The target is a helix-turn-helix domain-containing protein from Eubacteriales.

Target sequence: MKVKLDLKSLKLEVVRSGYSINEIAERTGLARQTISKVLNNEIAVRPSTAGKIAKALGVDVKSIILE

Starting antibody Fv, with VH and VL each numbered sequentially: VH: QVQLVQSGAEVKKPGASVKVSCKASGYTFTDNDIHWVRQAPGQGLEWMGEIFPNRGTTNYNEKFNTRVTMTRDTSTSTVYMELSSLRSEDTAVYYCVLVELTDDGYLWAYWGQGTTVTVSS VL: DIQLTQSPSFLSASVGDRVTITCSASTSINDVEWYQQKPGKAPKLLIYTTSKLQSGVPSRFSGSGSGTEFTLTISSLQPEDFATYYCHQSDYKPYTFGQGTKLEIK

Backbone model:
Amino acid sequence: MKVKLDLKSLKLEVVRSGYSINEIAERTGLARQTISKVLNNEIAVRPSTAGKIAKALGVDVKSIILE
Amino acid sequence: QVQLVQSGAEVKKPGASVKVSCKASGYTFTDNDIHWVRQAPGQGLEWMGEIFPNRGTTNYNEKFNTRVTMTRDTSTSTVYMELSSLRSEDTAVYYCVLVELTDDGYLWAYWGQGTTVTVSS
Amino acid sequence: DIQLTQSPSFLSASVGDRVTITCSASTSINDVEWYQQKPGKAPKLLIYTTSKLQSGVPSRFSGSGSGTEFTLTISSLQPEDFATYYCHQSDYKPYTFGQGTKLEIK
């Protein structure tokens, strides 16, 4: 099962965090390409991927997923 | 397990349209993007665009933007690519591709068998 | 658009040879994919994210590179490896492919 990220909310949280794509990749263990894709595209990801991003940004995963 | 099965070969005249289908199985249809890539005889590969089946949103290569339409039917797990105003240079094999975003990158692992479209007068 | 230029376009080699194919991008990109294609067949993914081996692909295939220069290496060529190879970037739209490298039996 995959979840779709709320791109507007995700971008806002990245801005709030002040992290670069490289820093998010390091903190999550995800490929830089993966981070870049989720930030620029409507793409579904595994729930665990969404959770890793939320943890790296310091937010609840509910704030960055589409219902 | 994951399969993409495309509609059969088509012969068209210049100015006509073609609609190629791609039926997906072996995964949750709305979880992954479907892209379309074509290959003219003896030539390389050309990305045409993508559709996100959940919402049906699309992004097209600008080269085709005025002539291509991608749609989906979630009830049949099928995507469609329609190319209008066909020209002889549109003669190609058209592939649908299931692309998965993974933790390790953007995985272009599953290709349909291809649909040959021949445009001739 | 980002142009990918493969070198060489044609390569003649023997079973057991080490083969290297290069892919040069017109501007810096993050990663490339590599595909093998045989006549009448869809491309088969070999390498994604520059260096990661796709499931079911033999370990004699490897990829490396960064920025504008990427390579595919076949460490010991097998009879089934005679095919056309493509590099591909899917970082920036429109996604683009190299022109291909045809690997032929000597």

Every structure and binding outcome here is a prediction drawn from computer models of the interface, not a measurement.

The first step is VH D33→E plus VH L101→I. VH D33, in CDR-H1, only grazes the target's E42 and I43, while VH L101, in CDR-H3, packs against its T34, K37 and I43. Swap in this pair and the binder is predicted to end up far weaker than the starting sequence, which remains the working design. No reliable bound structure emerges. A longer acid could be repelled by the target's E42, and isoleucine branches closer to the backbone than leucine, so either edit could be responsible.

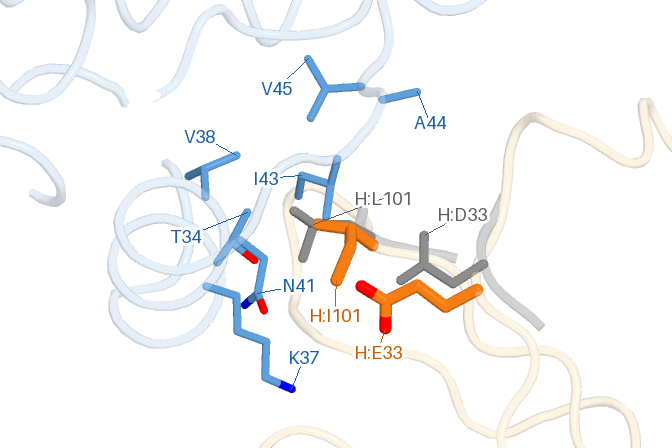
VH L101→I and VH D33→E near the target's T34, K37, V38 and I43, with old side chains in gray, new ones in orange and target residues in blue. In every panel, a dashed line is a polar contact in that particular model; the text goes by what most predictions agree on, which may be fewer bonds.

Next comes VH D31→N plus VH L101→P. VH D31, in CDR-H1, rests against the target's K2, and the leucine has the contacts just described. With these edits, predicted binding is sharply down against the working design, and the model cannot place the antibody with confidence. Asparagine removes a negative charge beside a lysine, while proline shortens the side chain and constrains the loop. Both are plausible costs, and neither edit is kept.

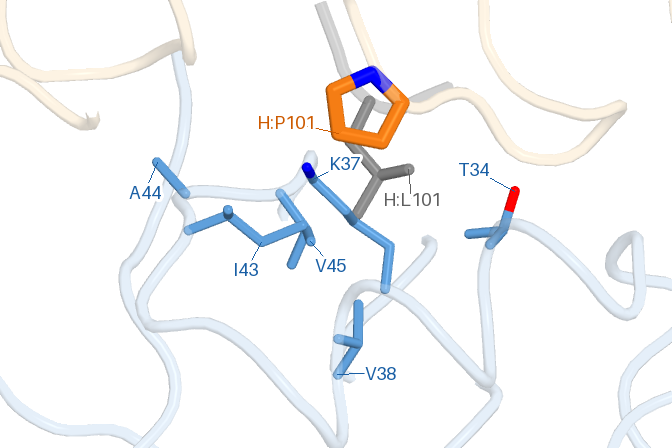
VH L101→P, shown with the target's T34, K37, V38 and I43.

The following step pairs VH D103→N with VL S90→T. VH D103, in CDR-H3, lies against the target's L30, makes a backbone-to-backbone hydrogen bond with A31, hydrogen-bonds to T49 and forms a salt bridge with K52. VL S90, in CDR-L3, bonds through its backbone to the target's K37. Carrying both edits, the binder is probably weaker than the working design, so they are dropped.

The asparagine keeps the target's L30 and A31 and adds a backbone bond to T34, but loses T49 and K52. The threonine keeps the target's K37 and adds a bond to Q33. Elsewhere, VL T49 replaces VL D91 as a partner of the target's Q33, and VH E100 loses its salt bridge to the target's K2. Lost charge pairing is a reasonable explanation, though the edits cannot be separated.

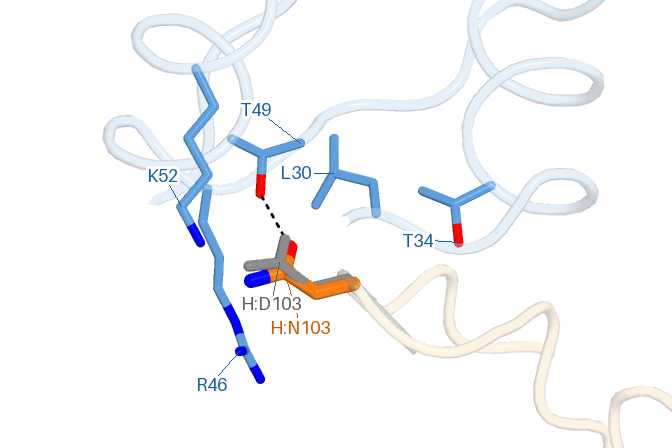
VH D103→N beside the target's L30, T34, R46, T49 and K52.

Now VH L101→F is tried alone, replacing the leucine that lies against the target's T34, K37 and I43. This edit likely makes a much poorer binder than the working design, and it is set aside. The bound arrangement becomes uncertain, and this time a single edit is responsible. Both side chains are hydrophobic, so the inference is that shape matters: a broad, rigid ring may not fit where leucine does.

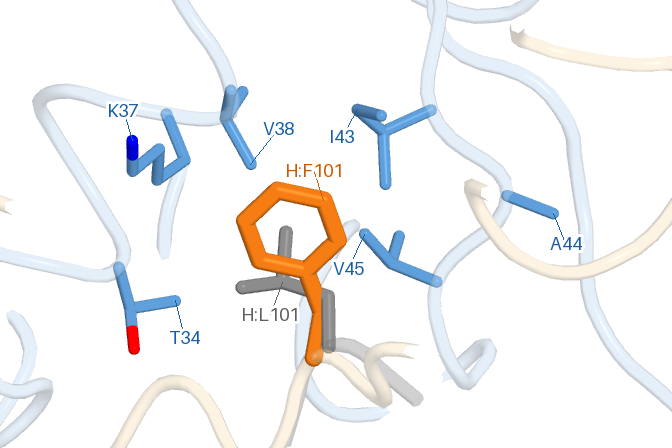
VH L101→F with the target's T34, K37, V38 and I43 around it.

VH L101→F then appears with VH D104→K. The leucine is packed as before, and VH D104 only brushes the target's A31 and T34. Swap these in and the modelled binder ends up far weaker, with no dependable placement, so the working design stands. A new lysine may be unwelcome on a target rich in basic residues, but phenylalanine alone already causes a large predicted loss, so we learn little about VH position 104.

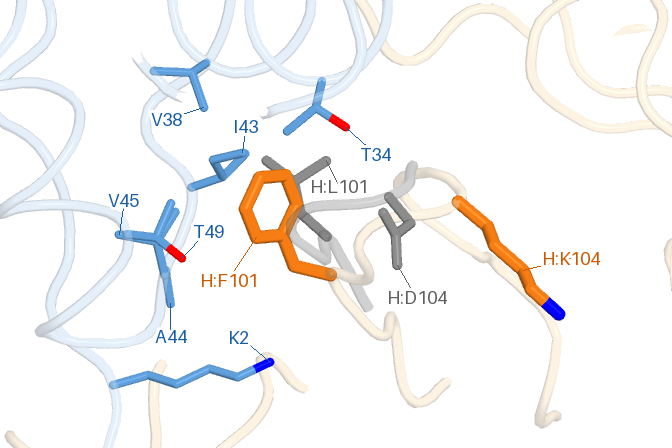
VH L101→F and VH D104→K near the target's K2, T34, V38, I43 and T49.

VL S90→D changes the serine whose backbone bonds to the target's K37. On this edit, computed binding falls far below the working design, and the serine stays. An acid near a lysine looks attractive on paper, but the existing bond comes from the main chain and needs no charge. Aspartate may disturb the loop or be costly to strip of water, although without a trustworthy complex the contacts cannot tell us.

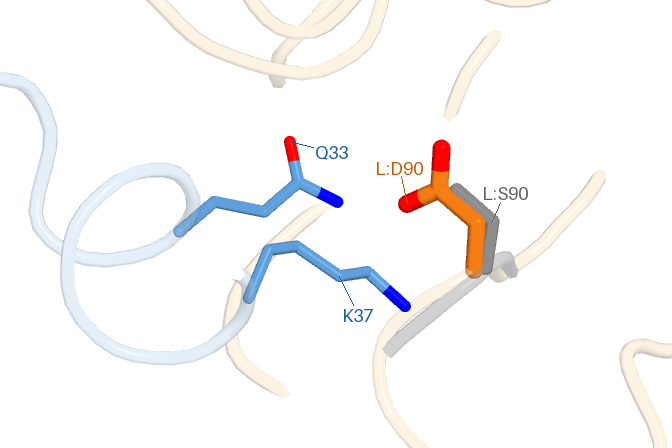
VL S90→D, laid onto the earlier design's pose, with the target's Q33 and K37.

VH T102→I alters a CDR-H3 residue that also bonds through its backbone, here to the target's T34. Carrying it, the binder is probably weaker than the working design, and the edit is discarded. The model settles on no clear binding mode. Isoleucine keeps threonine's branching but trades its hydroxyl for more hydrocarbon, which may suit the loop or its exposure to water less well.

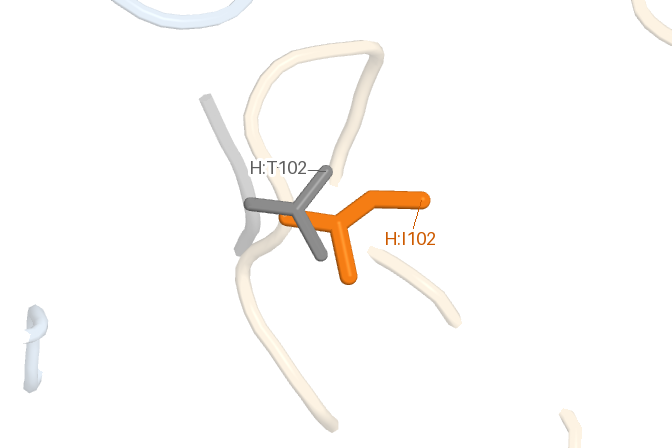
VH T102→I, with no target residue close enough to be drawn.

The next pair is VH L101→I plus VH D103→Y. The leucine contacts the target's T34, K37 and I43, and the aspartate its L30, A31, T49 and K52. Together the edits likely give a far poorer binder than the working design, and neither goes forward. The docking is again unresolved. Tyrosine is bulky and cannot form the salt bridge to the target's K52, but isoleucine also featured in an earlier predicted loss, so the blame cannot be assigned.

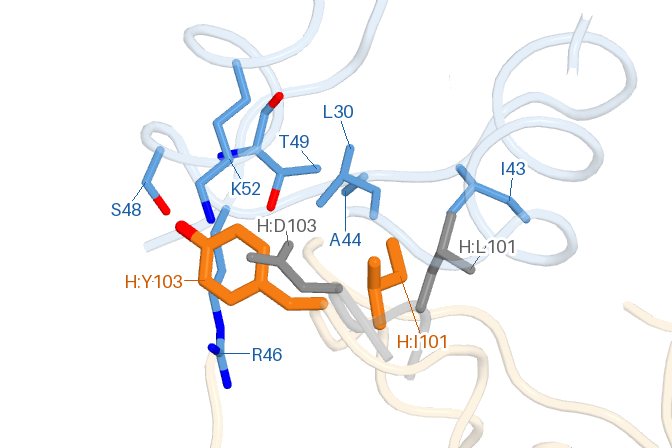
VH L101→I and VH D103→Y, laid onto the earlier design's pose, with the target's L30, I43, R46, T49 and K52.

VH G105→A adds a methyl group to a CDR-H3 glycine whose backbone bonds to the target's T34. Make this swap and the binder is expected to end up much weaker than the working design, so glycine is retained. No convincing complex results. Glycine fits tight spaces and adopts backbone angles that other residues resist, and the loop may need either property here.

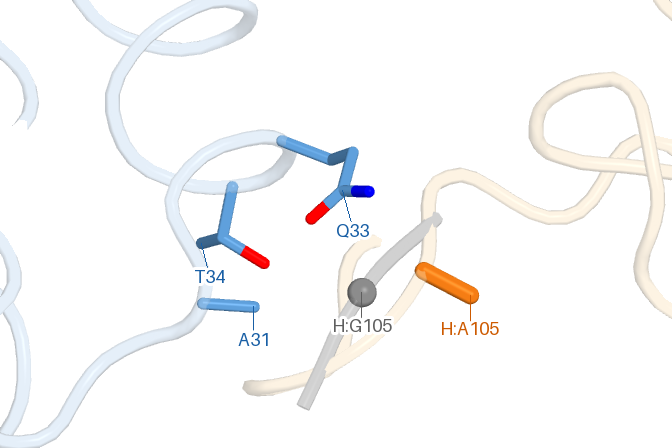
VH G105→A next to the target's A31, Q33 and T34.

VH N54→Y moves to CDR-H2, where the asparagine makes only slight contact with the target's K4. With this edit, predicted binding is up by a wide margin, and the variant becomes the working design.

The tyrosine packs against the target's K4 and L66 and hydrogen-bonds to the backbone of E67. Elsewhere, VH D31 gains a salt bridge to the target's K4, VH R55 meets its L66, and VL S90 bonds to its Q33, while VH Y106 loses touch with its I43. The likely advantage is reach: a ring can lie along the hydrocarbon stretch of a lysine, filling space that asparagine left unused.

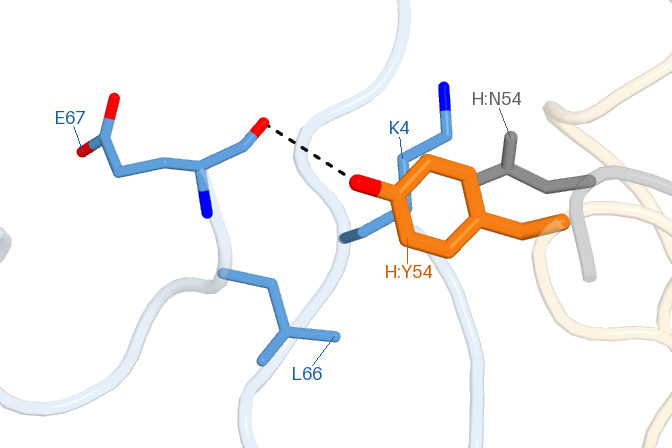
VH N54→Y with the target's K4, L66 and E67.

VL S90→A removes the hydroxyl from a serine that now bonds to the target's Q33 as well as, through its backbone, to K37. Carrying alanine, the binder is probably far weaker than the working design, and the edit is rejected. Both bonds disappear, leaving a glancing contact with the target's Q33. Since threonine kept these bonds and aspartate also fared badly, the position seems to prefer a small, neutral hydroxyl side chain, perhaps one that helps position the backbone.

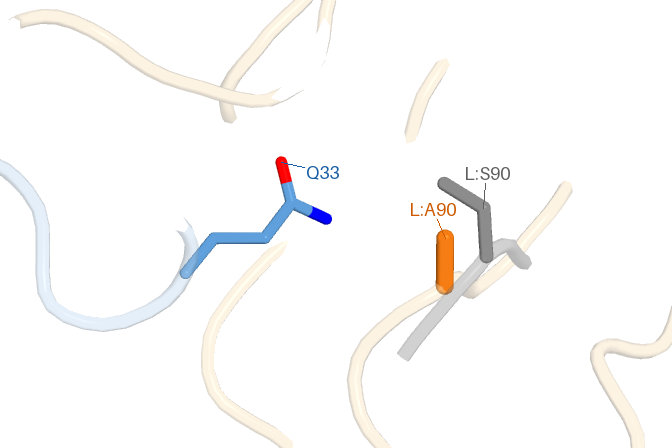
VL S90→A beside the target's Q33.

VH E100→D shortens the CDR-H3 acid that forms a salt bridge with the target's K2. This likely makes a better binder than the working design, and it is carried forward alongside VH Y54. The aspartate pairs with both K2 and R46 of the target, although VH N32 loses a hydrogen bond to the target's K2 and VH D103 loses a backbone bond to its T34. The shorter side chain may hold the same charge in a better place between the basic groups.

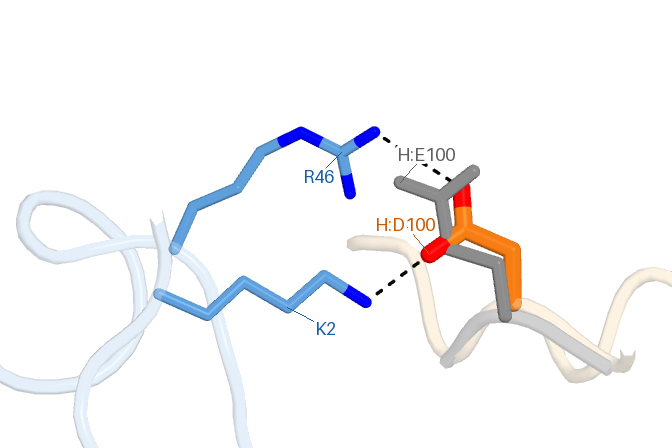
VH E100→D with the target's K2 and R46.

VH N32→D puts a charge on a CDR-H1 residue that now only skims the target's K2. Swap it in and the binder is predicted to bind about as well as the working design, so the edit is not adopted. The aspartate does form a salt bridge with the target's K2. That lysine already pairs with VH D100, however, and another acid may gain no more than it pays in lost hydration and repulsion from its neighbours.

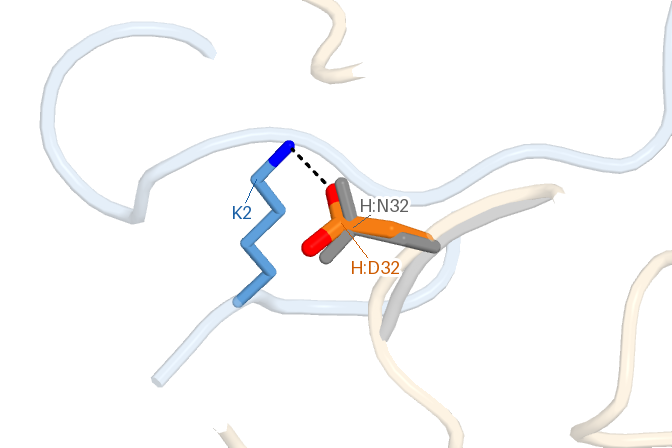
VH N32→D beside the target's K2.

Next is VH D33→Y plus VH Y106→A. VH D33 has only marginal contact with the target's E42 and I43, while VH Y106, in CDR-H3, packs against its Q33 and K37 and bonds to Q33 through the backbone. With this pair, computed binding is up, and both edits join the working design.

The new tyrosine packs against the target's E42 and I43 and bonds to the backbone of E42. The alanine gives up the old ring's packing but preserves the backbone bond. VH N32 and VH D103 recover their bonds to the target's K2 and T34 respectively, while VH F52 leaves the target's K4 and A44, and VH R55 leaves its L66. Replacing an acid near the target's E42 with a ring plausibly helps, but neither edit is tested alone, so the credit belongs to the pair.

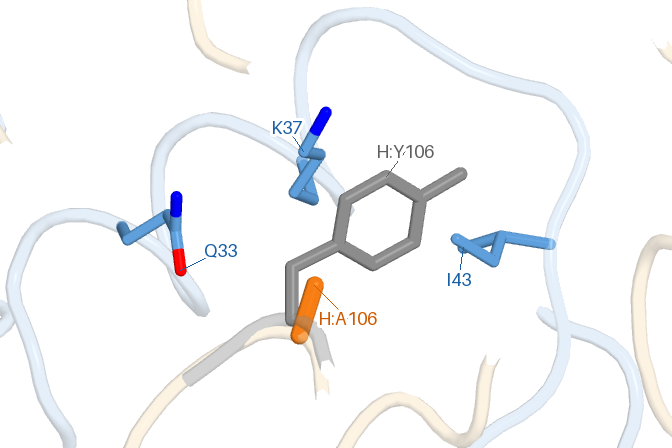
VH Y106→A with the target's Q33, K37 and I43.

VH L101→F now comes with VL N30→R. The leucine packs against the target's T34, K37 and I43 and here also bonds to K2 through its backbone. VL N30, in CDR-L1, sits at the fringe of the target's R32. Carrying both edits, the binder is probably much weaker than the working design, and neither is kept.

The phenylalanine retains the target's K37 and I43 but loses T34 and K2. The arginine lies against the target's R32, bringing positive charges together, and VL S90 regains a bond to the target's Q33. Repulsion may contribute, but phenylalanine's earlier result suggests it could account for the loss by itself.

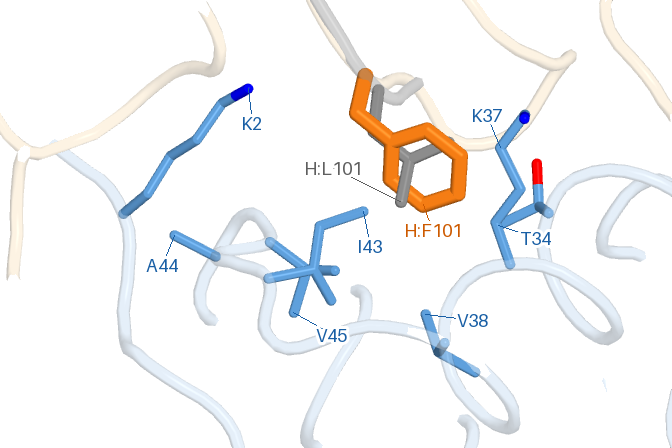
VH L101→F among the target's K2, T34, K37, V38 and I43.

The best design overall carries VH D33→Y, N54→Y, E100→D and Y106→A, with VL unchanged. It has a confidently modelled interface and is predicted to bind far better than the starting antibody.

Final sequence: VH: QVQLVQSGAEVKKPGASVKVSCKASGYTFTDNYIHWVRQAPGQGLEWMGEIFPYRGTTNYNEKFNTRVTMTRDTSTSTVYMELSSLRSEDTAVYYCVLVDLTDDGALWAYWGQGTTVTVSS VL: DIQLTQSPSFLSASVGDRVTITCSASTSINDVEWYQQKPGKAPKLLIYTTSKLQSGVPSRFSGSGSGTEFTLTISSLQPEDFATYYCHQSDYKPYTFGQGTKLEIK

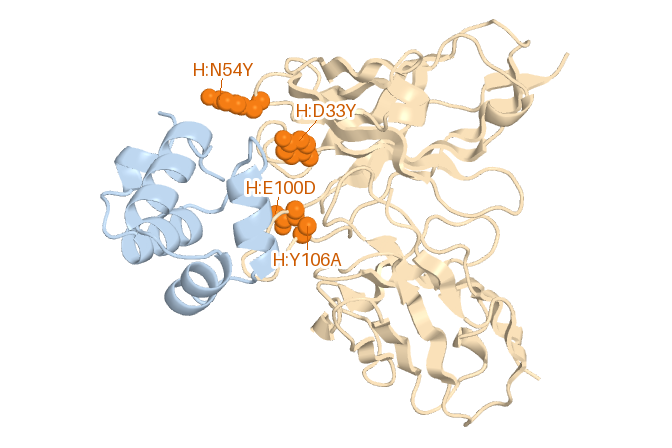
The whole final complex, with the target in pale blue, the binder in pale orange and the side chains that differ from the start as orange spheres.

For this target, the predictions favor a CDR-H3 that keeps its close fit to the helix bearing Q33, T34 and K37. That means leucine at VH 101 against the target's T34, K37 and I43, with threonine at VH 102 and glycine at VH 105 offering backbone bonds to its T34. VH 106 can keep its backbone bond to the target's Q33 with only alanine, at least alongside VH Y33. In CDR-L3, serine is favored at VL 90, joining VL Y95 at the target's K37, while VL K93 bonds to its N41.

The predictions also favor well-placed aspartates facing the target's basic residues: VH D31 at K4, VH D100 at K2, and VH D103 at K52 and R46, with that arginine's partner varying between models. Tyrosine suits formerly underused positions, clearly at VH 54 against the target's K4 and possibly at VH 33 against its E42 and I43.

The changes to avoid, on these predictions, are an aromatic ring at VH 101, isoleucine at VH 102, even a methyl group at VH 105, and an acid or loss of the hydroxyl at VL 90. Other replacements for VH L101, removing the charge at VH 103 and placing a positive charge by the target's R32 also look risky, though they were seen only in paired edits. Another acid at VH 32, beside the target's already paired K2, brings no predicted gain.